Editing a nanobody against a Rieske domain protein

The target was a Rieske domain-containing protein from Chloroflexota.

Target sequence: MVDSPKSSSSNYKEVKLGSTNIFTSLPCLISIDQENYFLVQNQSGRYSLLSDVCPHMWGTIIIRDDCFLCPDHGWRFDLSKGICINGPRSQMYNIDVINRNGILFAQFQYQ

Starting nanobody, numbered sequentially along its chain: QVQLQESGGGLVQPGGSLRLSCAASGTISNDLVMGWYRQAPGKERELVASIFINGQAFYAESVEGRFTISRDNVKNTLYLQMNSLKPEDTAMYYCRDYKSTSWGQGTQVTVSS

Backbone model:
Amino acid sequence: MVDSPKSSSSNYKEVKLGSTNIFTSLPCLISIDQENYFLVQNQSGRYSLLSDVCPHMWGTIIIRDDCFLCPDHGWRFDLSKGICINGPRSQMYNIDVINRNGILFAQFQYQ
Amino acid sequence: QVQLQESGGGLVQPGGSLRLSCAASGTISNDLVMGWYRQAPGKERELVASIFINGQAFYAESVEGRFTISRDNVKNTLYLQMNSLKPEDTAMYYCRDYKSTSWGQGTQVTVSS
């Protein structure tokens, strides 16, 4: 297990998500502390959580077609990293997920 | 529910600076996202800047490079540093957290020569 490269002044809250064996259909919606996140996995197998709160005006992001969509203003984000694909430079709020021997843990950073 | 109170507005000439403050009655370190909105007369309220709990910020295009949002969890305060102010920045400014259901009184910013 490798420590995060961003180590200065950050505080972390770690949340156990569960075994990789239970996350068989991705993206999947997970609720943590009454907030919703999409668990996603890229082609290299790396996991992350993407908040369903749109960075533009805090609308609720949903899955539509092959992307994430905020219906408020039609911004779309890619399913792997939440990078905006049809609007200004932006990214869905994202949380690192680490895999420890098949168990996923979300790494919430605080300022 | 966190109660939020805006302050720091005023009259300033173009090119000037102001720092807005948003004092919270509770801890703001647990709010997923907080931000500043503004409303000029005859216009709709618009988001000026957002900051997520990890410090990730988003800015409206009209203020990017001139305004900086920050949060101070020790003082329970959200800030908006406004530099290079323009007459178009004249508006009532409001702070909010993601879960707020009502608006505060706001703080007036007026940029005029």
């Amino acid at each position: 297990m490798v420590d995060s490269p961003k180590s200065s002044s950050s505080n972390y809250k770690e949340v156990k998500l569960g075994s990789t064996n239970i996350f068989t259909s991705l993206p999947c919606l997970i609720s943590i502390d009454q907030e919703n996140y999409f668990l996603v996995q890229n082609q290299s197998g790396r996991y992350s959580l993407l908040s369903d709160v749109c960075p533009h005006m805090w609308g609720t992001i949903i899955i539509r077609d092959d992307c994430f969509l905020c219906p408020d203003h039609g911004w779309r984000f890619d399913l792997s990293k939440g990078i905006c694909i049809n609007g200004p430079r932006s990214q869905m709020y994202n949380i690192d997920v680490i895999n420890r021997n098949g168990i996923l843990f979300a790494q919430f950073q605080y300022q | 529910q966190v109660q939020l109170q805006e302050s720091g507005g005023g009259l300033v000439q173009p090119g000037g600076s102001l720092r807005l403050s948003c004092a919270a009655s509770g801890t703001i370190s647990n709010d997923l996202v907080m931000g500043w909105y503004r409303q000029a007369p005859g216009k709709e309220r618009e988001l000026v800047a957002s900051i997520f709990i990890n410090g990730q910020a988003f800015y409206a295009e009209s203020v990017e490079g001139r305004f900086t949002i920050s949060r101070d969890n020790v003082k329970n305060t959200l800030y908006l540093q406004m530099n290079s102010l323009k007459p178009e920045d004249t508006a009532m400014y409001y702070c909010r957290d993601y879960k707020s259901t009502s608006w505060g009184q706001g703080t007036q910013v007026t940029v005029s020569s």

All structures and all changes in binding were predicted by computation, and none was checked by measurement.

Trial 1 made the edit I53→L in the binder's CDR2, and the result was predicted to bind more tightly than the start. Leucine kept isoleucine's contact with target Y110 and its backbone hydrogen bond to Q111, but no longer touched Y93. A few contacts elsewhere also disappeared, so the contacts did not explain the gain. This design became the current lead.

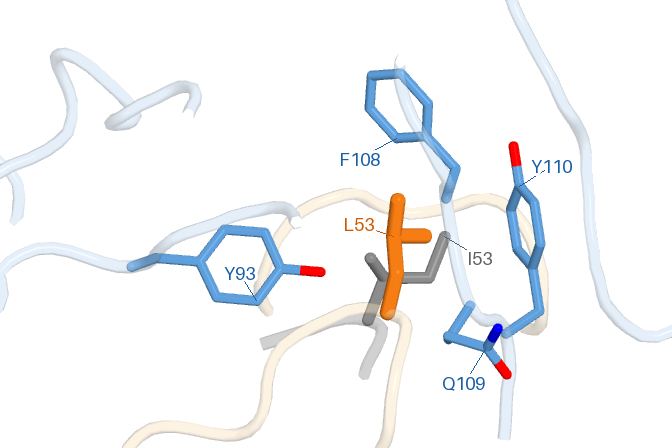
Binder edit I53→L beside target Y93, F108 and Y110, with the old side chain in gray, the new one in orange and target residues in blue. Only one of the repeated predictions is pictured each time, with dashes for its possible hydrogen bonds; some don't hold up in repeat predictions, and the text doesn't count them.

Trial 2 combined G55→V and F58→M in CDR2 with Y98→R in CDR3, and came out ahead in the prediction. Where glycine had only grazed target Q111, valine rested against both Q109 and Q111. Methionine kept target Q91 and Y93 but left P55, while arginine kept target V53 and W58 and lost tyrosine's hydrogen bond and packing with E35. Binder S50 switched its hydrogen bond from target W58 to Y93, and binder F52 gained target S51 and I95. CDR2 may have seated better, though no single edit could be credited. All three were carried into the current lead.

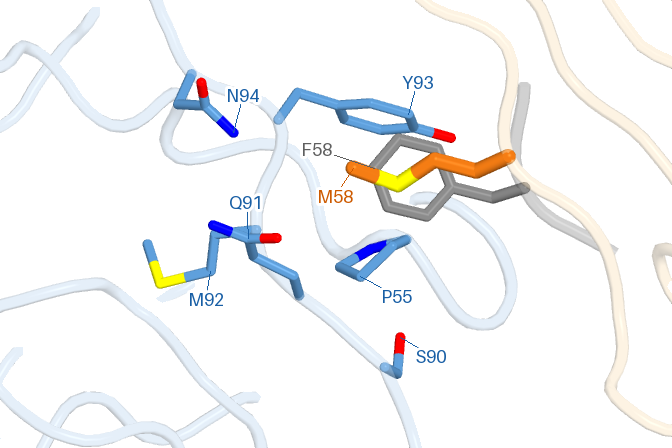
Binder edit F58→M among target P55, Q91 and Y93.

Trial 3, S50→Q in CDR2, was expected to give a much weaker binder. Glutamine kept serine's hydrogen bond to target Y93 and added one to the backbone of P55. In the binder's framework, however, L47 lost target H56, and E61 lost its hydrogen bond to the backbone of target R89. The longer side chain probably disturbed the surrounding fit, at a cost the extra bond could not repay.

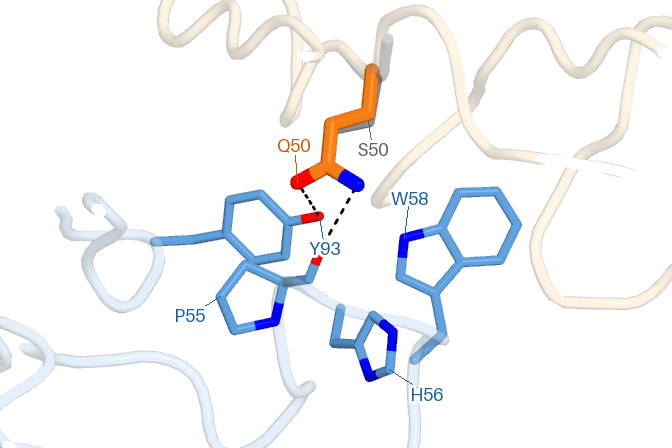
Binder edit S50→Q near target P55, H56, W58 and Y93.

Trial 4 paired F52→Y in CDR2 with R98→W and came out behind in the prediction. Tyrosine formed a hydrogen bond to target S51 but gave up phenylalanine's contact with I95. Tryptophan stayed on target W58 and lost V53. Each edit thus shed a hydrophobic contact, and either could have been responsible.

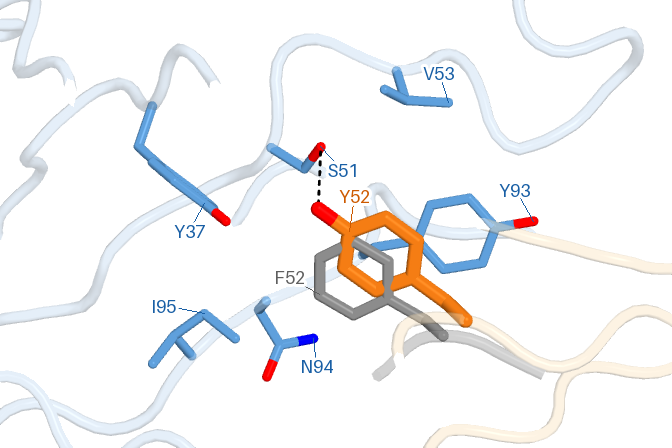
Binder edit F52→Y facing target S51, Y93 and I95.

In trial 5, S50→Y was predicted to make the design bind far more weakly. Serine had sat against target Y93 and hydrogen-bonded to it, whereas the tyrosine design could not be placed reliably on the target. Both residues carry a hydroxyl, so the bulk of the ring was the likely problem.

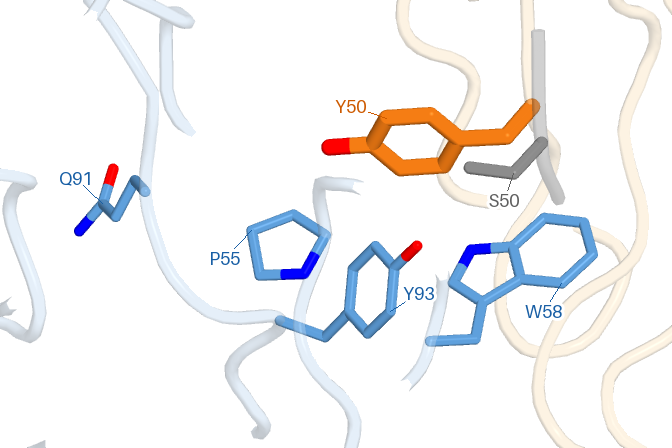
Binder edit S50→Y with target P55, W58, Q91 and Y93.

Trial 6 made the edit F52→S, which was expected to hurt badly. Phenylalanine had lain against target S51, Y93 and I95, and without it no dependable model of the complex emerged. A small polar side chain presumably could not cover this largely hydrophobic patch.

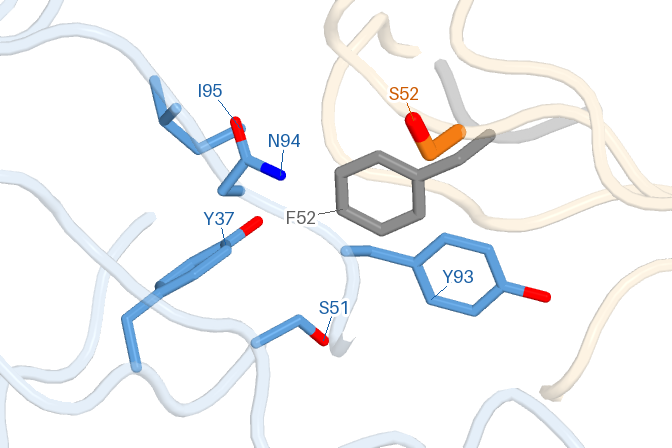
Binder edit F52→S beside target Y37, S51, Y93 and I95.

Trial 7 joined M34→L in CDR1 with M58→Y and came out about level in the prediction. Binder position 34 only brushed target W58 with either residue. Tyrosine kept methionine's contacts and added hydrogen bonds to target N94 and the backbone of M92, but binder L32 lost target E35 and binder F52 lost target S51. Gains and losses may have cancelled, and neither edit was kept.

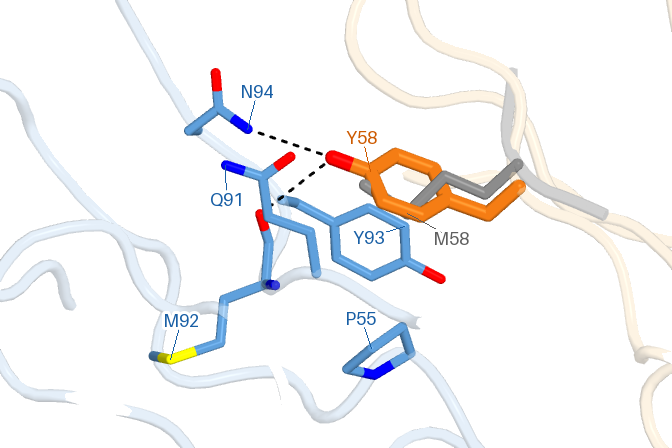
Binder edit M58→Y alongside target Q91, M92, Y93 and N94.

Trial 8, N54→D in CDR2, left predicted binding essentially unchanged. Asparagine and aspartate both made only glancing contact with target Q111, so the new negative charge apparently had little to act on. The current lead remained the design from trial 2.

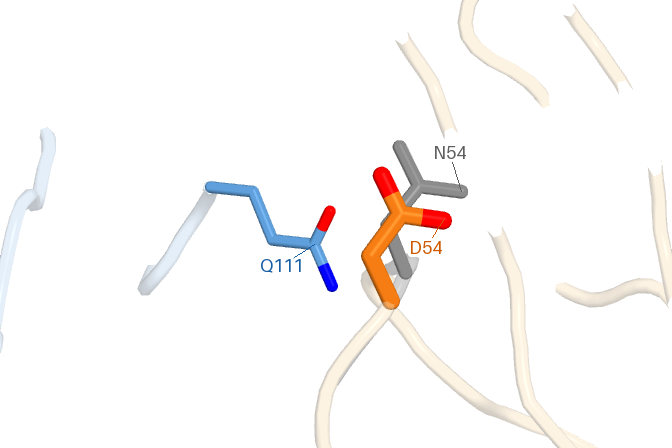
Binder edit N54→D near target Q111.

Trial 9 made two CDR1 edits, V33→A and G35→S, and fell far behind in the prediction. Alanine still touched target W58 and Y93, and serine now pressed on W58, which glycine had hardly reached. Meanwhile the binder's framework residues Y37 and L47 both lost that tryptophan, although other contacts formed nearby. Removing bulk at one position and adding it at the other may have distorted the hollow that held target W58.

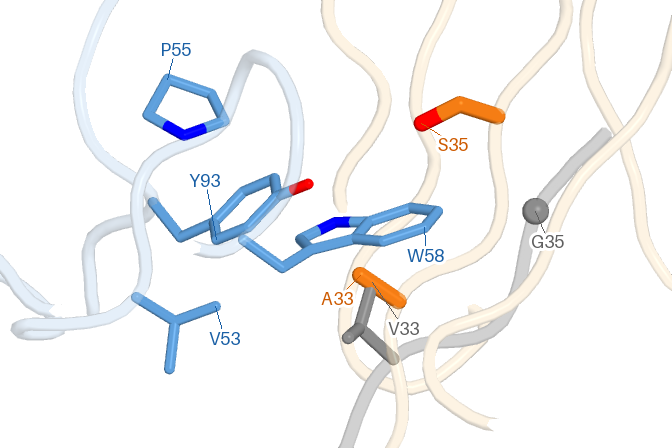
Binder edits V33→A and G35→S around target V53, P55, W58 and Y93.

With F52→I and R98→F, the design in trial 10 was expected to be a weaker binder. Isoleucine held target Y93 and I95 but lost S51. Phenylalanine at 98 kept arginine's contacts with target V53 and W58 and added E35. Further contacts appeared elsewhere, which suggested that the missing ring at 52 outweighed them, though the pairing left this uncertain.

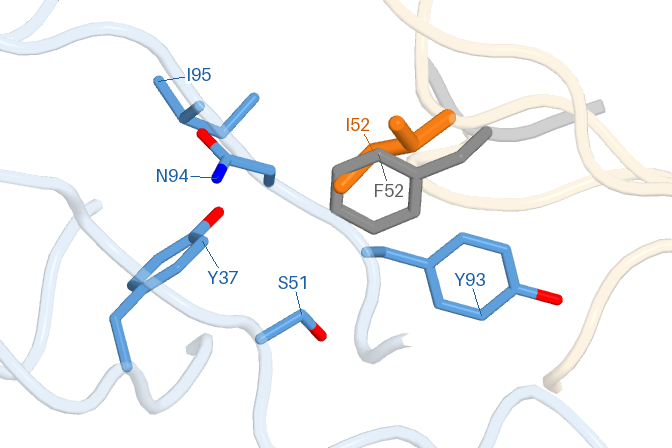
Binder edit F52→I with target S51, Y93 and I95.

Trial 11 brought together G35→N, V55→M and the CDR3 edit D97→L, and the design was predicted to bind much more weakly. Binder G35 and D97 had both lain just within reach of target W58, and binder V55 had rested on target Q109 and Q111. The new complex was too uncertain to read contacts from. Crowding of the tryptophan was plausible, but no one edit could be blamed.

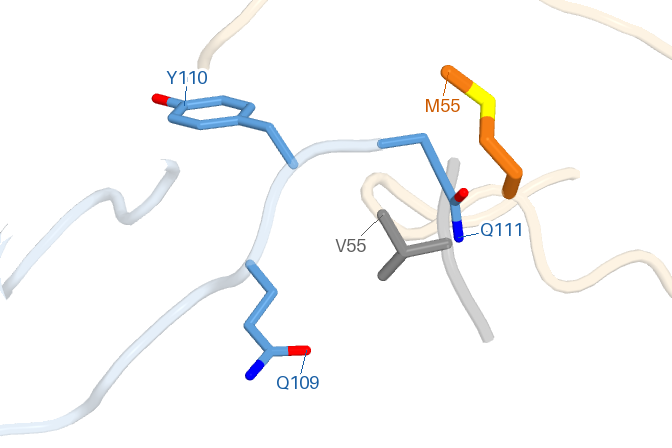
Binder edit V55→M beside target Q109, Y110 and Q111.

Trial 12 made F52→L alone and came out far behind in the prediction. Like isoleucine, leucine kept target Y93 and I95 and lost S51. Binder L47 also lost target H56, while binder V55 gained target I95 and F108. Hydrophobicity alone seemed insufficient at position 52, where the flat shape of phenylalanine probably mattered too.

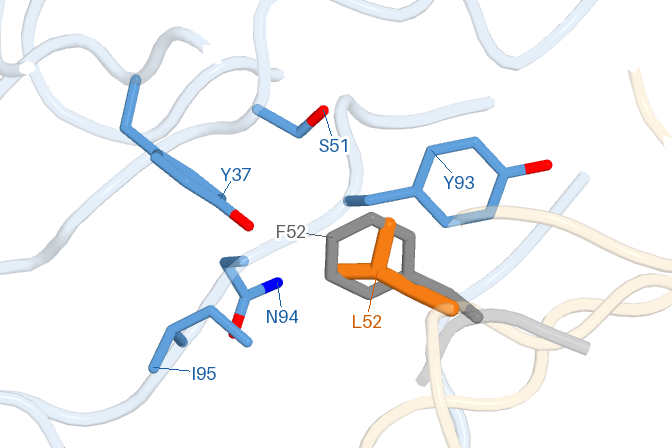
Binder edit F52→L facing target Y37, S51, Y93 and I95.

In trial 13, S50→D was expected to hurt. Aspartate preserved both the packing and the hydrogen bond with target Y93, but binder F52 lost target I95 and binder M58 lost target Q91. The predicted penalty was smaller than for glutamine or tyrosine, consistent with a cramped site where a modest increase in size did less harm.

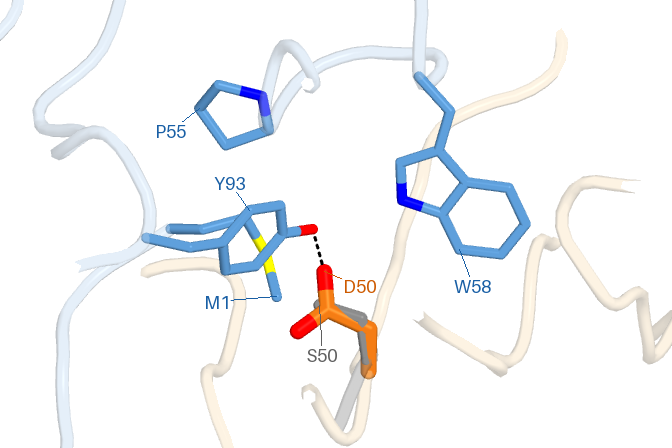
Binder edit S50→D near target P55, W58 and Y93.

Trial 14 combined L32→K in CDR1 with L53→Y, giving a design predicted to bind more weakly. Lysine lay against target E35 as leucine had, but formed no salt bridge. Tyrosine kept target I95 and F108, reached Y110 and hydrogen-bonded to target Y37. These added contacts did not explain the decline, although partly burying an unpaired lysine may have carried a cost.

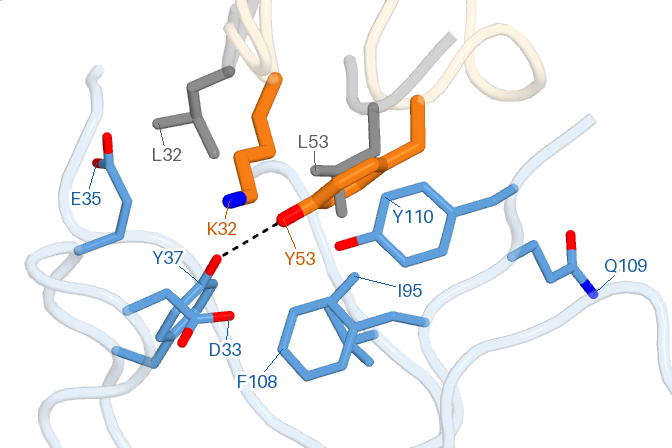
Binder edits L53→Y and L32→K among target E35, Y37, I95, F108 and Y110.

Trial 15, with L53→V and R98→I, was predicted to bind about as well as the current lead. The shorter valine kept target I95 and lost F108, while isoleucine touched target V53 and W58 just as arginine had. This suggested that position 98 did not need a positive charge. Neither edit was carried forward.

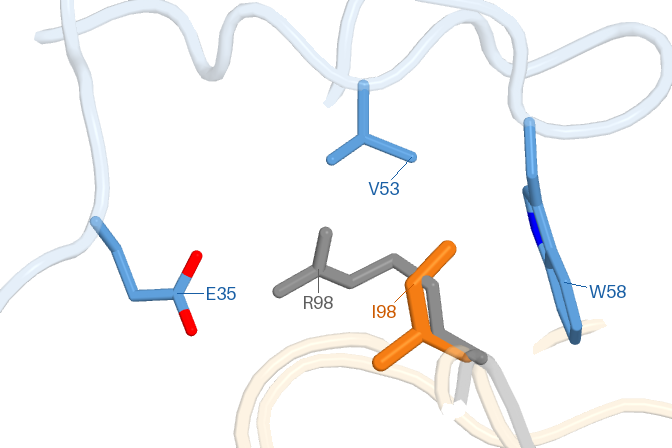
Binder edit R98→I beside target E35, V53 and W58.

Trial 16 paired L32→I with S50→W and was expected to yield a far weaker binder. Isoleucine added target Y37 and V53 to the existing contact with E35. Tryptophan touched target W58 and Y93 but lacked serine's hydrogen bond, and binder L47, Q56 and M58 each lost a contact. Given the single edits at position 50, tryptophan was the likelier cause.

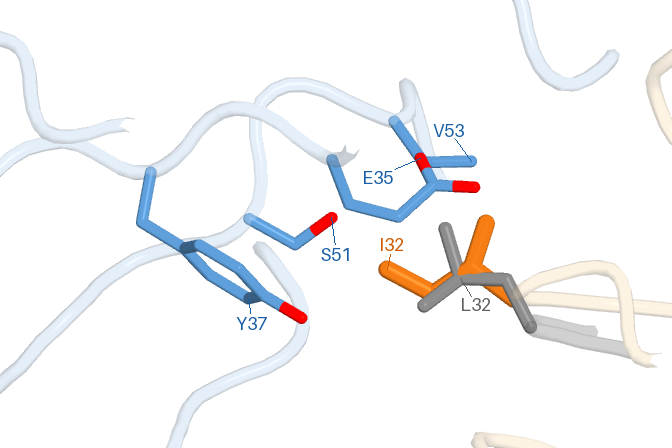
Binder edit L32→I with target E35, Y37, S51 and V53.

Trial 17 made the edits N54→G and R98→F, and the design was predicted to bind more tightly. Glycine, like asparagine, scarcely met target Q111, and phenylalanine kept arginine's partners, target V53 and W58. The new contacts lay elsewhere: a salt bridge from binder E61 to target R89, a backbone hydrogen bond from binder R71 to target Q111, and packing of binder R96 against target W58. The ring may have suited its hydrophobic neighbours, and glycine may have eased the CDR2 turn, but their effects were not separated. Both edits entered the current lead.

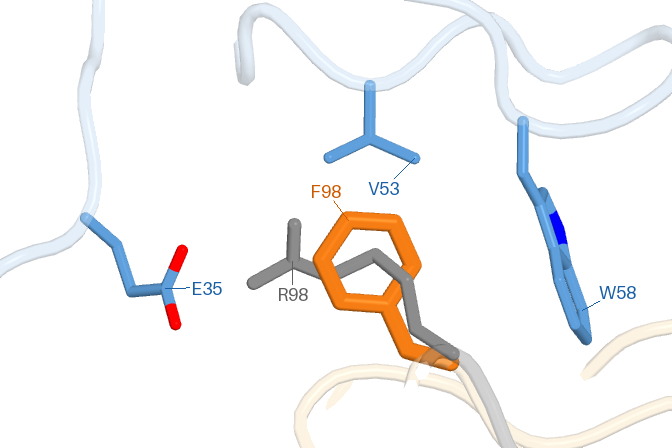
Binder edit R98→F near target E35, V53 and W58.

Trial 18 combined L32→V with G35→P and came out far behind in the prediction. Leucine had touched target E35 and glycine had skimmed target W58, but the edited binder found no trustworthy placement. Proline adds bulk and restricts the backbone, so it may have deformed the surface beside that tryptophan, though valine could also have contributed. Both edits were dropped.

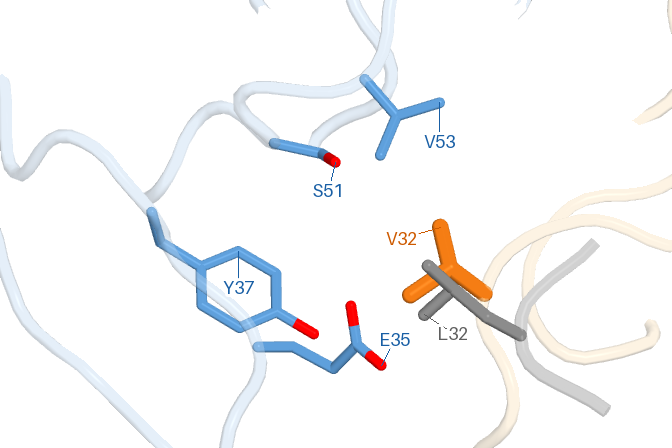
Binder edit L32→V beside target E35, Y37, S51 and V53.

The best design overall came from trial 17 and was expected to be a much stronger binder than the start. Its net edits were I53→L, N54→G, G55→V, F58→M and Y98→F.

Final sequence: QVQLQESGGGLVQPGGSLRLSCAASGTISNDLVMGWYRQAPGKERELVASIFLGVQAMYAESVEGRFTISRDNVKNTLYLQMNSLKPEDTAMYYCRDFKSTSWGQGTQVTVSS

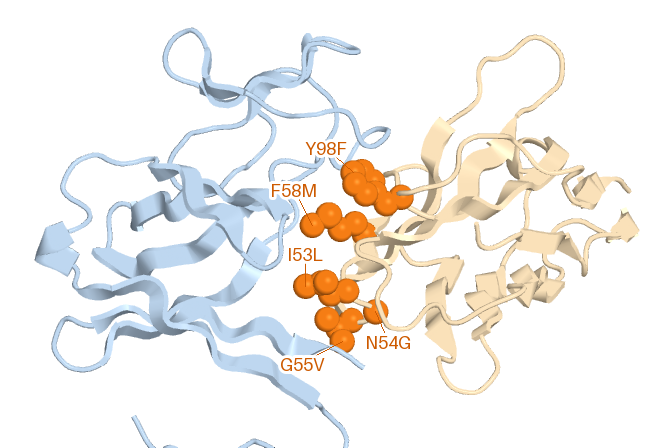
The whole final complex, with the target in pale blue, the binder in pale orange and side chains that differ from the start as orange spheres.

Against this target, the predictions favored a binder that fitted closely around two aromatic residues, target W58 and Y93. Binder V33, Y37, L47, R96 and F98 surrounded the tryptophan, while binder V33, S50, F52 and M58 met the tyrosine. The clearest preferences were for a small hydrogen-bonding serine at binder position 50 and a phenylalanine at 52 spanning target S51, Y93 and I95. Glycine also appeared to be favored at 35, although it was only ever replaced alongside other edits.

Around this core, the predictions favored hydrophobic side chains at binder positions 53 and 55, against target F108 to Y110, and a side chain at 98 able to touch both target V53 and W58. The binder's acidic E61 and E64 paired with target R89 in the model, but were never varied. Binder positions 54 and 58 seemed more forgiving. The changes to avoid, by these predictions, were enlarging position 50, replacing the phenylalanine at 52 and probably adding any side chain at 35, even when the edit brought an extra hydrogen bond.